# Design review: a helical minibinder for a bacterial thioredoxin domain

A tryptophan directly ahead of the Cys-Gly-Val-Cys motif was the landmark of this site, on a bacterial thioredoxin domain-containing protein. The binder was a 75-residue minibinder that approached it with two helices.

Target sequence: MKKSIIILFALFFSMSIFSQEENYQYKVKVGDIAPDFEMSLPSGQKVKLSSLRGKVVMLQFTASWCGVCRKEMPHIEKEIWQKHKDNPNFALYGIDREEPAETVLKFAKATGVTYPIGLDPKADIFGTYAEKEAGITRNIIIDKNGKIVMLTRLFKMEEFNEMVALIDSLVEKK

Starting binder: GPPPEDEEDEDEEEELRDRLRRIRRRIYQIIVEIEYLMEDPDSTEADIEFAIEFLIELMEEMRRVEARLRRAAGQ

Every structure here, and every gain, loss or unchanged result, was a computed estimate rather than a measurement. Each step made substitutions in the baseline, meaning the best design up to that point, and was compared with it.

## The face around Trp65 and Val68

The first step tried Met38Phe with Ser43Gln. Binder Met38, in the first helix, had no lasting contact with the target, and Ser43, in the loop between the helices, only grazed target Lys71. Binding dropped in the model. The variant could not be placed reliably on the target, so there were no new contacts to explain the loss or assign it to either substitution. The starting design remained the baseline.

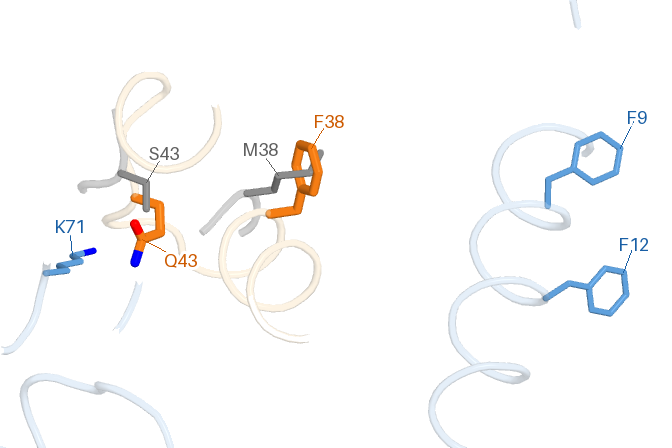
Met38Phe and Ser43Gln with target Phe9, Phe12 and Lys71; in the close-ups, old side chains are gray, new ones orange and target residues blue. In every panel, a dashed line is a polar contact in that particular model; a bond that most other predictions lack is treated as absent in the text.

Gln29Asp and Glu33Gln came next, both in the first helix. Gln29 had rested against target Trp65 and hydrogen-bonded to the Ala134 backbone. Glu33 had lain against target Cys66 and Val68, with hydrogen bonds to the Val68 backbone and Thr137. The pair left the binder's predicted hold far tighter, and both were carried forward.

Asp29 kept the Trp65 contact, added Gly135 and bonded to the backbone of Ile136. Gln33 stayed against Cys66 and Val68, and bonded to the backbones of Gly67 and Val68. A short carboxylate can accept a hydrogen bond from a backbone NH, while a neutral amide can both donate and accept and is cheaper to bury than glutamate. Either might have produced the gain, which came even though binder Arg26 lost a salt bridge to target Glu98.

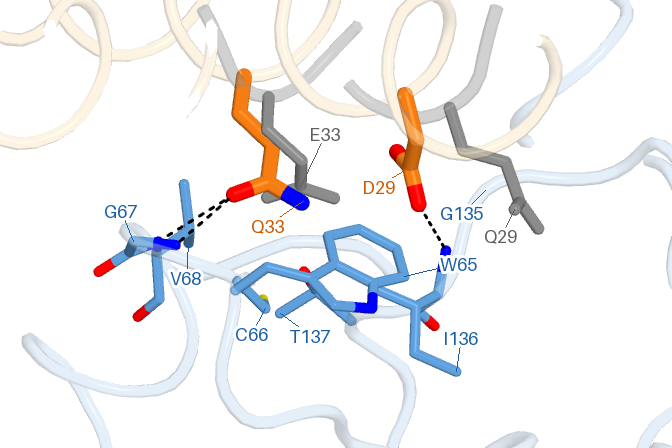
Gln29Asp and Glu33Gln with target Trp65 to Val68 and Gly135 to Thr137.

Another step in the first helix combined Arg22Tyr with Val32Ala. Arg22 had leaned on target Glu98, and Val32 had just reached target Arg153. Next to the baseline, this variant was predicted to bind far worse and was set aside. No dependable arrangement of the complex emerged, leaving the cause unexplained.

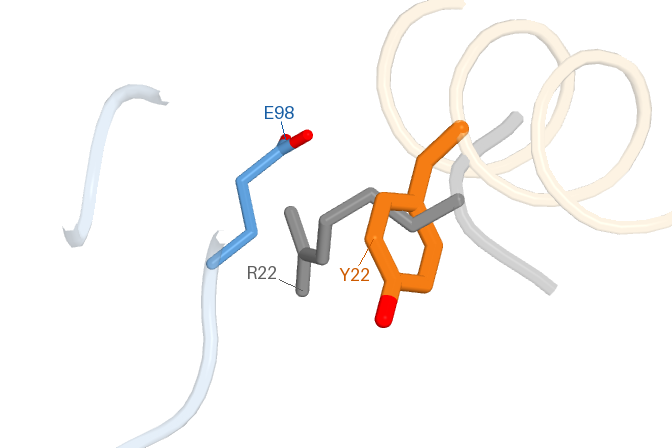
Arg22Tyr with target Glu98.

Tyr36Phe removed a hydroxyl near the end of the first helix. The tyrosine had sat against target Val68, Leu154 and Phe155 and hydrogen-bonded to the Phe155 backbone. Introducing it raised the predicted affinity, and Phe36 joined the baseline. The ring kept those neighbours and also reached Lys156, while the binder shifted and its Asp47 formed a salt bridge with target Lys71. This largely nonpolar patch probably valued the ring's fit above the hydrogen bond, though the shift may also have contributed.

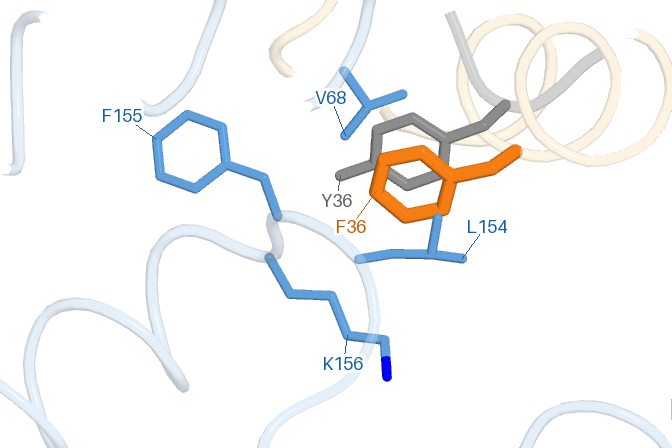
Tyr36Phe with target Val68, Leu154, Phe155 and Lys156.

## The charged margins of the site

Arg25Lys was paired with Pro41Gly. Arg25, in the first helix, had formed a salt bridge with target Glu98 while lying against Arg97 despite their like charges. Pro41, in the loop, had made no persistent contact. Predicted affinity went down, and neither was kept. The binder moved, and Lys25, still near Arg97, turned to target Glu133 and the Ala134 backbone, while Gly41 stayed clear of the target. The lost salt bridge or a more flexible loop could have been responsible, but this step could not separate them.

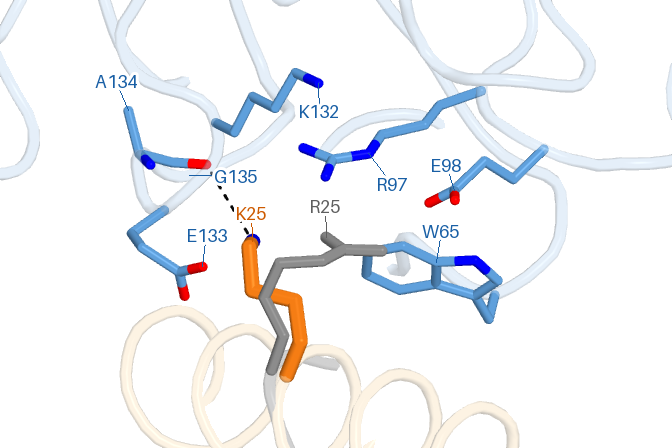
Arg25Lys with target Trp65, Arg97, Glu98 and Lys132 to Gly135.

Phe50Leu replaced a ring in the second helix that had covered target Gly67 and Arg70. When it was introduced, modelled binding improved, and Leu50 was retained. The leucine only brushed Arg70, and binder Ile31 lost its contact with target Met15. Reduced contact did not explain the gain, although a smaller side chain may have let the helix settle more comfortably.

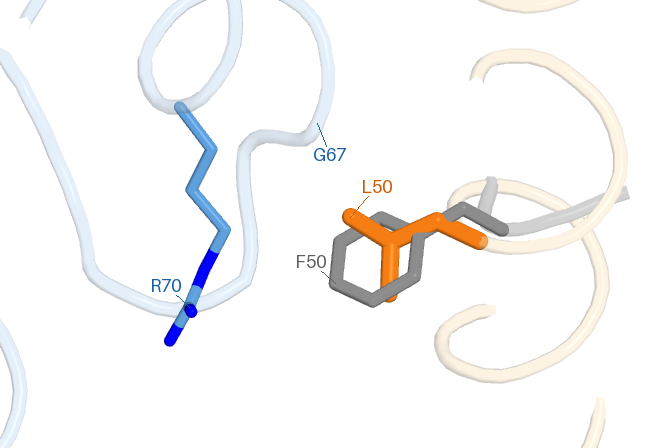
Phe50Leu with target Gly67 and Arg70.

The following step tried Val32Glu, where the valine had been at the edge of contact with target Arg153. Binding held about steady in the model, so Val32 stayed. Glu32 did form a salt bridge with Arg153. The attraction may have done little more than repay the cost of drawing the charged groups out of water.

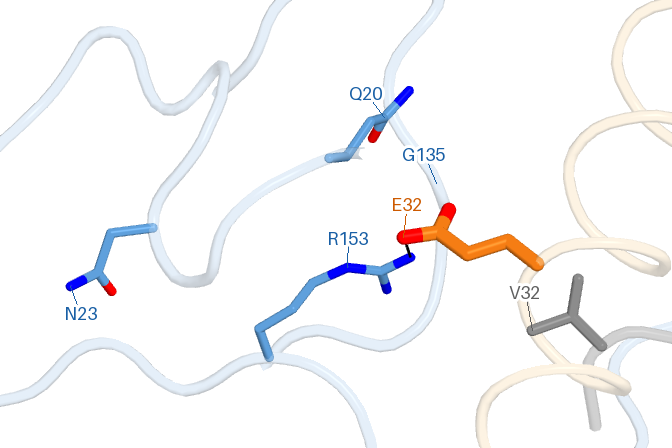
Val32Glu with target Gln20, Asn23, Gly135 and Arg153.

Arg26Leu altered a first-helix residue that had lain along target Trp65 and hydrogen-bonded to the Glu98 backbone. It left the predicted hold far looser than the baseline's and was dropped. Leu26 still touched Trp65 but could not make the hydrogen bond. The binder shifted, and its Gln33 and Asp42 lost bonds to target Gly67 and Lys71. New interactions, including a salt bridge from binder Arg22 to Glu98, did not compensate. Arginine probably suited this spot because it could both flank the indole ring and anchor itself to the backbone beyond.

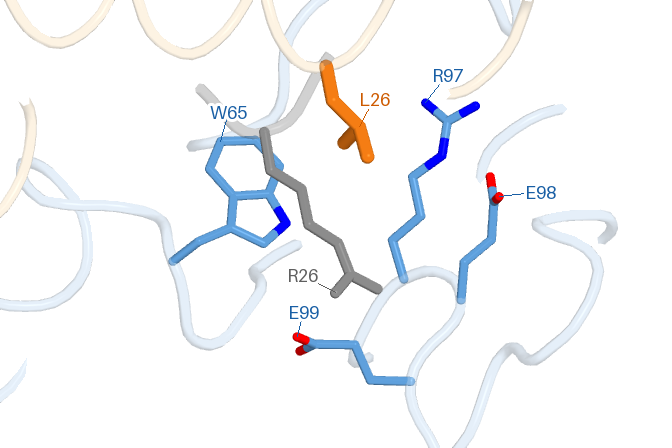
Arg26Leu with target Trp65, Arg97, Glu98 and Glu99.

## The surroundings of Trp65 and Glu98

Asp18Tyr, in the first helix, was combined with Leu58His, in the second. Neither original residue had engaged the target consistently. Next to the baseline, the variant was predicted to bind better, and both substitutions were adopted. Tyr18 hydrogen-bonded to target Glu98, His58 met Trp65, and binder Phe54 gained contact with Gly67. The tyrosine put a donor in place of a negative charge near an acidic residue, and the histidine offered Trp65 another ring. Both were plausible contributors, but neither was tested alone.

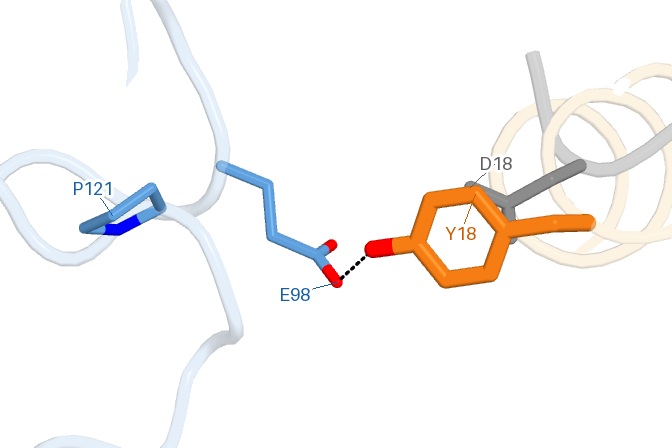
Asp18Tyr with target Glu98 and Pro121.

Asp29Met and Asp40Leu exchanged acidic residues for hydrophobic ones. Asp29 had touched target Trp65 and Gly135 and bonded to the Ile136 backbone, while Asp40, in the loop, had formed a salt bridge with target Lys71. Introducing the pair lowered the predicted affinity, so both aspartates stayed. Met29 retained only Trp65, and Leu40 merely rested against Lys71. Binder Tyr18 and Arg25 also lost their bonds to Glu98. Nonpolar contact seemed a poor replacement for these polar interactions, though each substitution's share was unknown.

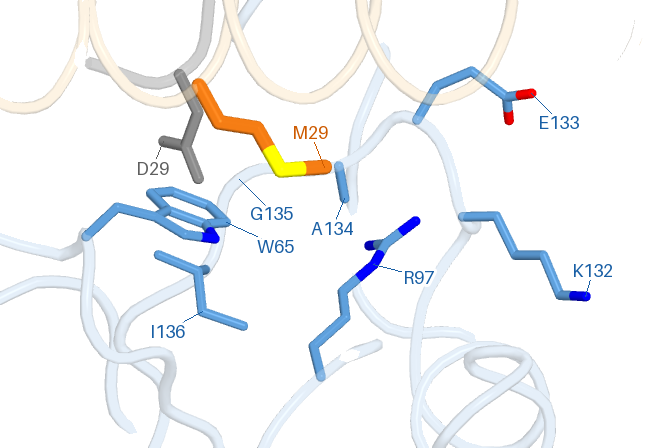
Asp29Met with target Trp65, Arg97 and Lys132 to Ile136.

## The flanks of the binder helices

Arg21Asp reversed a charge in the first helix, at a position with no regular target partner. Predicted affinity stayed about the same, and the baseline was unchanged. Asp21 found no partner either, which probably explained the tolerance. Binder Arg25 lost contact with target Arg97 at no evident cost.

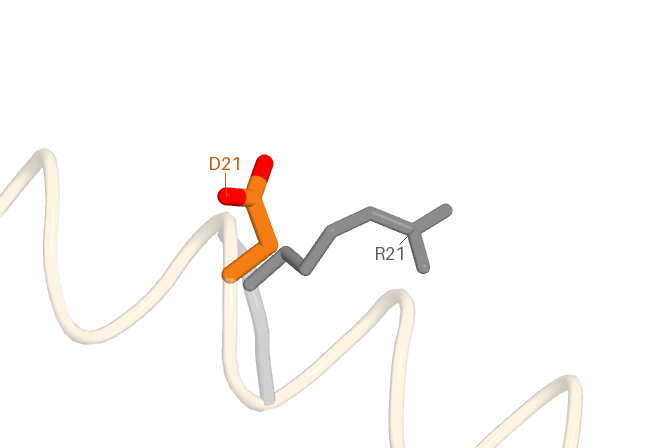
Arg21Asp, with no target residue close enough to be drawn.

Tyr28Lys changed another first-helix residue that had stayed clear of the target. When it was introduced, computed binding held roughly steady, and it was not adopted. Lys28 likewise remained outside the interface. The salt bridge between binder Asp40 and target Lys71 disappeared, suggesting that it was dispensable on its own.

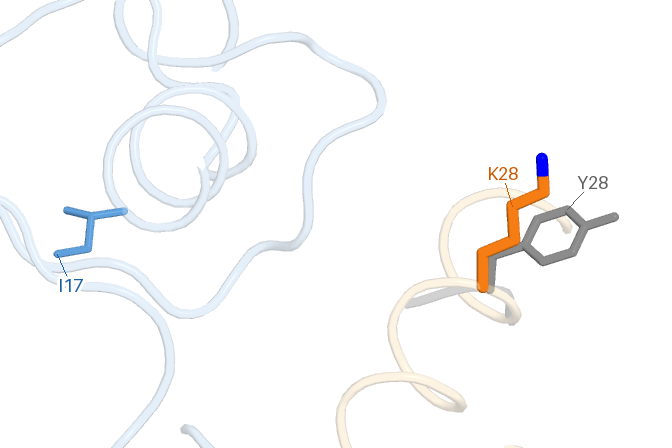
Tyr28Lys with target Ile17.

In the second helix, a step tried Asp47Glu with Ala51Ser. Asp47 had lain against target Lys71 in a salt bridge, and Ala51 had lacked a lasting contact. Modelled binding barely moved, and neither was carried forward. Glu47 preserved the salt bridge, as might be expected for another acid facing a flexible lysine, and Ser51 skimmed Gly67. Binder Ser43 replaced Asp42 in hydrogen-bonding to Lys71, while Leu50 and Phe54 drew away from target Arg70 and Gly67, respectively.

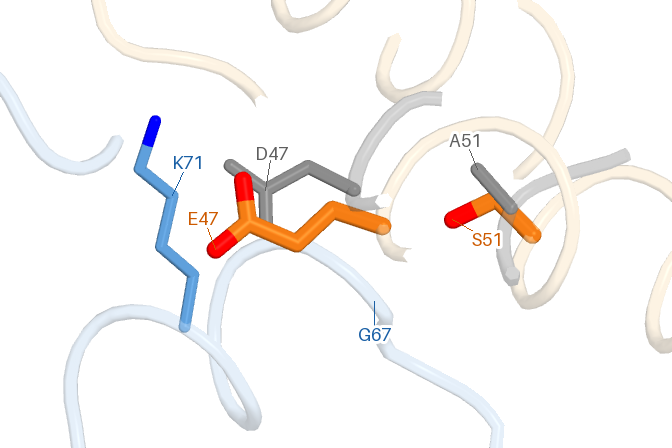
Asp47Glu and Ala51Ser with target Gly67 and Lys71.

## The contacts toward Arg97, Glu98 and Arg153

Arg25Lys returned, this time with Ala51Ser. As before, Arg25 had touched target Arg97 and paired with Glu98, and Ala51 had been out of contact. The combination left the predicted hold much as it was, and the baseline stood. Lys25 moved to target Glu133 and Ser51 grazed Gly67, while binder Arg22 took up a salt bridge with Glu98 and a bond to the Lys132 backbone. That may have covered for Arg25. Lysine was thus tolerable here, so the earlier loss might have reflected Pro41Gly or the different baseline.

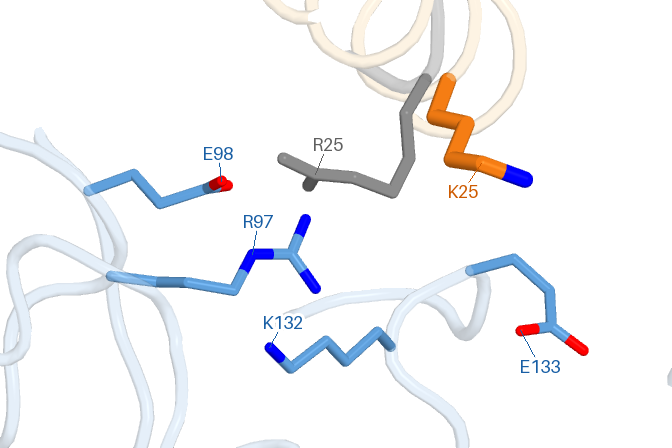
Arg25Lys with target Arg97, Glu98, Lys132 and Glu133.

Val32Glu was also revisited, with the valine still making only glancing contact with target Arg153. Next to the baseline, the variant was predicted to bind about equally well and was not retained. The salt bridge to Arg153 formed again, reinforcing the inference that it offered little net benefit.

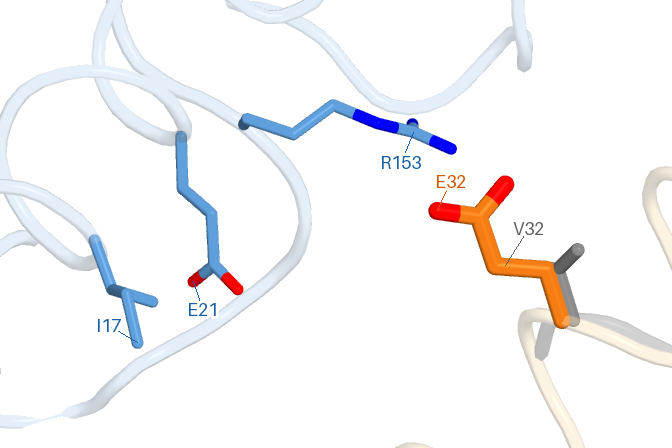
Val32Glu with target Ile17, Glu21 and Arg153.

Arg22Ile replaced the arginine that had rested against target Glu98. Introducing it kept the predicted affinity about level, and Arg22 stayed. Ile22 scarcely reached Glu98, and the bonds from binder Tyr18 to Glu98 and from Asp40 to Lys71 were lost. Position 22 evidently did not require a positive charge, so charge loss alone was unlikely to explain the earlier result for Arg22Tyr with Val32Ala.

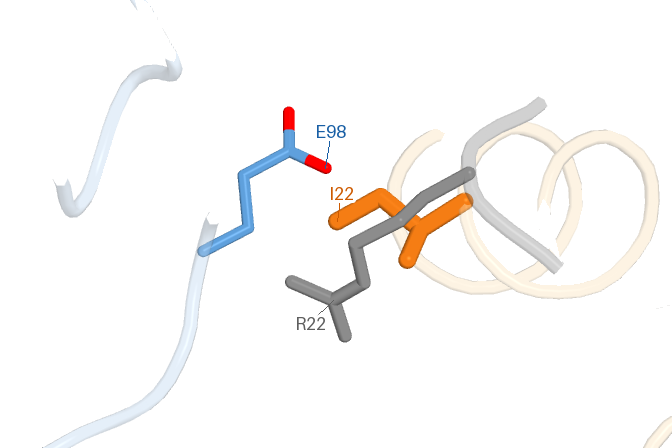
Arg22Ile with target Glu98.

## The whole interface

The best design carried Asp18Tyr, Gln29Asp, Glu33Gln, Tyr36Phe, Phe50Leu and Leu58His. It was predicted to bind far better than the starting design, with a confidently modelled interface.

Best binder: GPPPEDEEDEDEEEELRYRLRRIRRRIYDIIVQIEFLMEDPDSTEADIELAIEFLIEHMEEMRRVEARLRRAAGQ

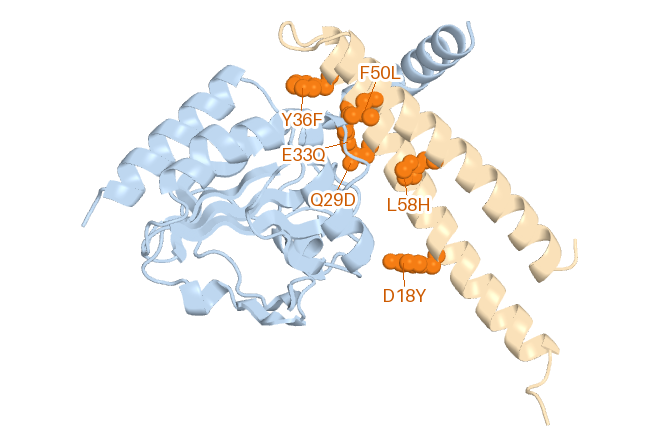
The whole final complex, with the target pale blue, the binder pale orange and the side chains that differ from the start as orange spheres.

The predictions favored surrounding target Trp65 with binder Arg26, Asp29, Ile30, Phe54 and His58, while making hydrogen bonds to nearby target backbone. Arg26 had the clearest individual support, since leucine could not stand in for it. A short acid at binder position 29 and a neutral amide at 33 were favored together, as were tyrosine at 18 and histidine at 58. Phenylalanine was preferred to tyrosine at 36, against target Val68, Leu154 and Phe155, and leucine to phenylalanine at 50, beside target Arg70.

Peripheral charge mattered less in the models. A salt bridge to target Arg153 added nothing clear, individual bridges to Lys71 could lapse, and binder positions 21, 22 and 28 each tolerated a very different side chain. The predictions argued against trading the backbone-bonding polar groups at 26 and, less certainly, 29 for hydrophobic ones. They also disfavored Met38Phe with Ser43Gln, Arg22Tyr with Val32Ala, and Arg25Lys with Pro41Gly, without showing which member of each pair to avoid.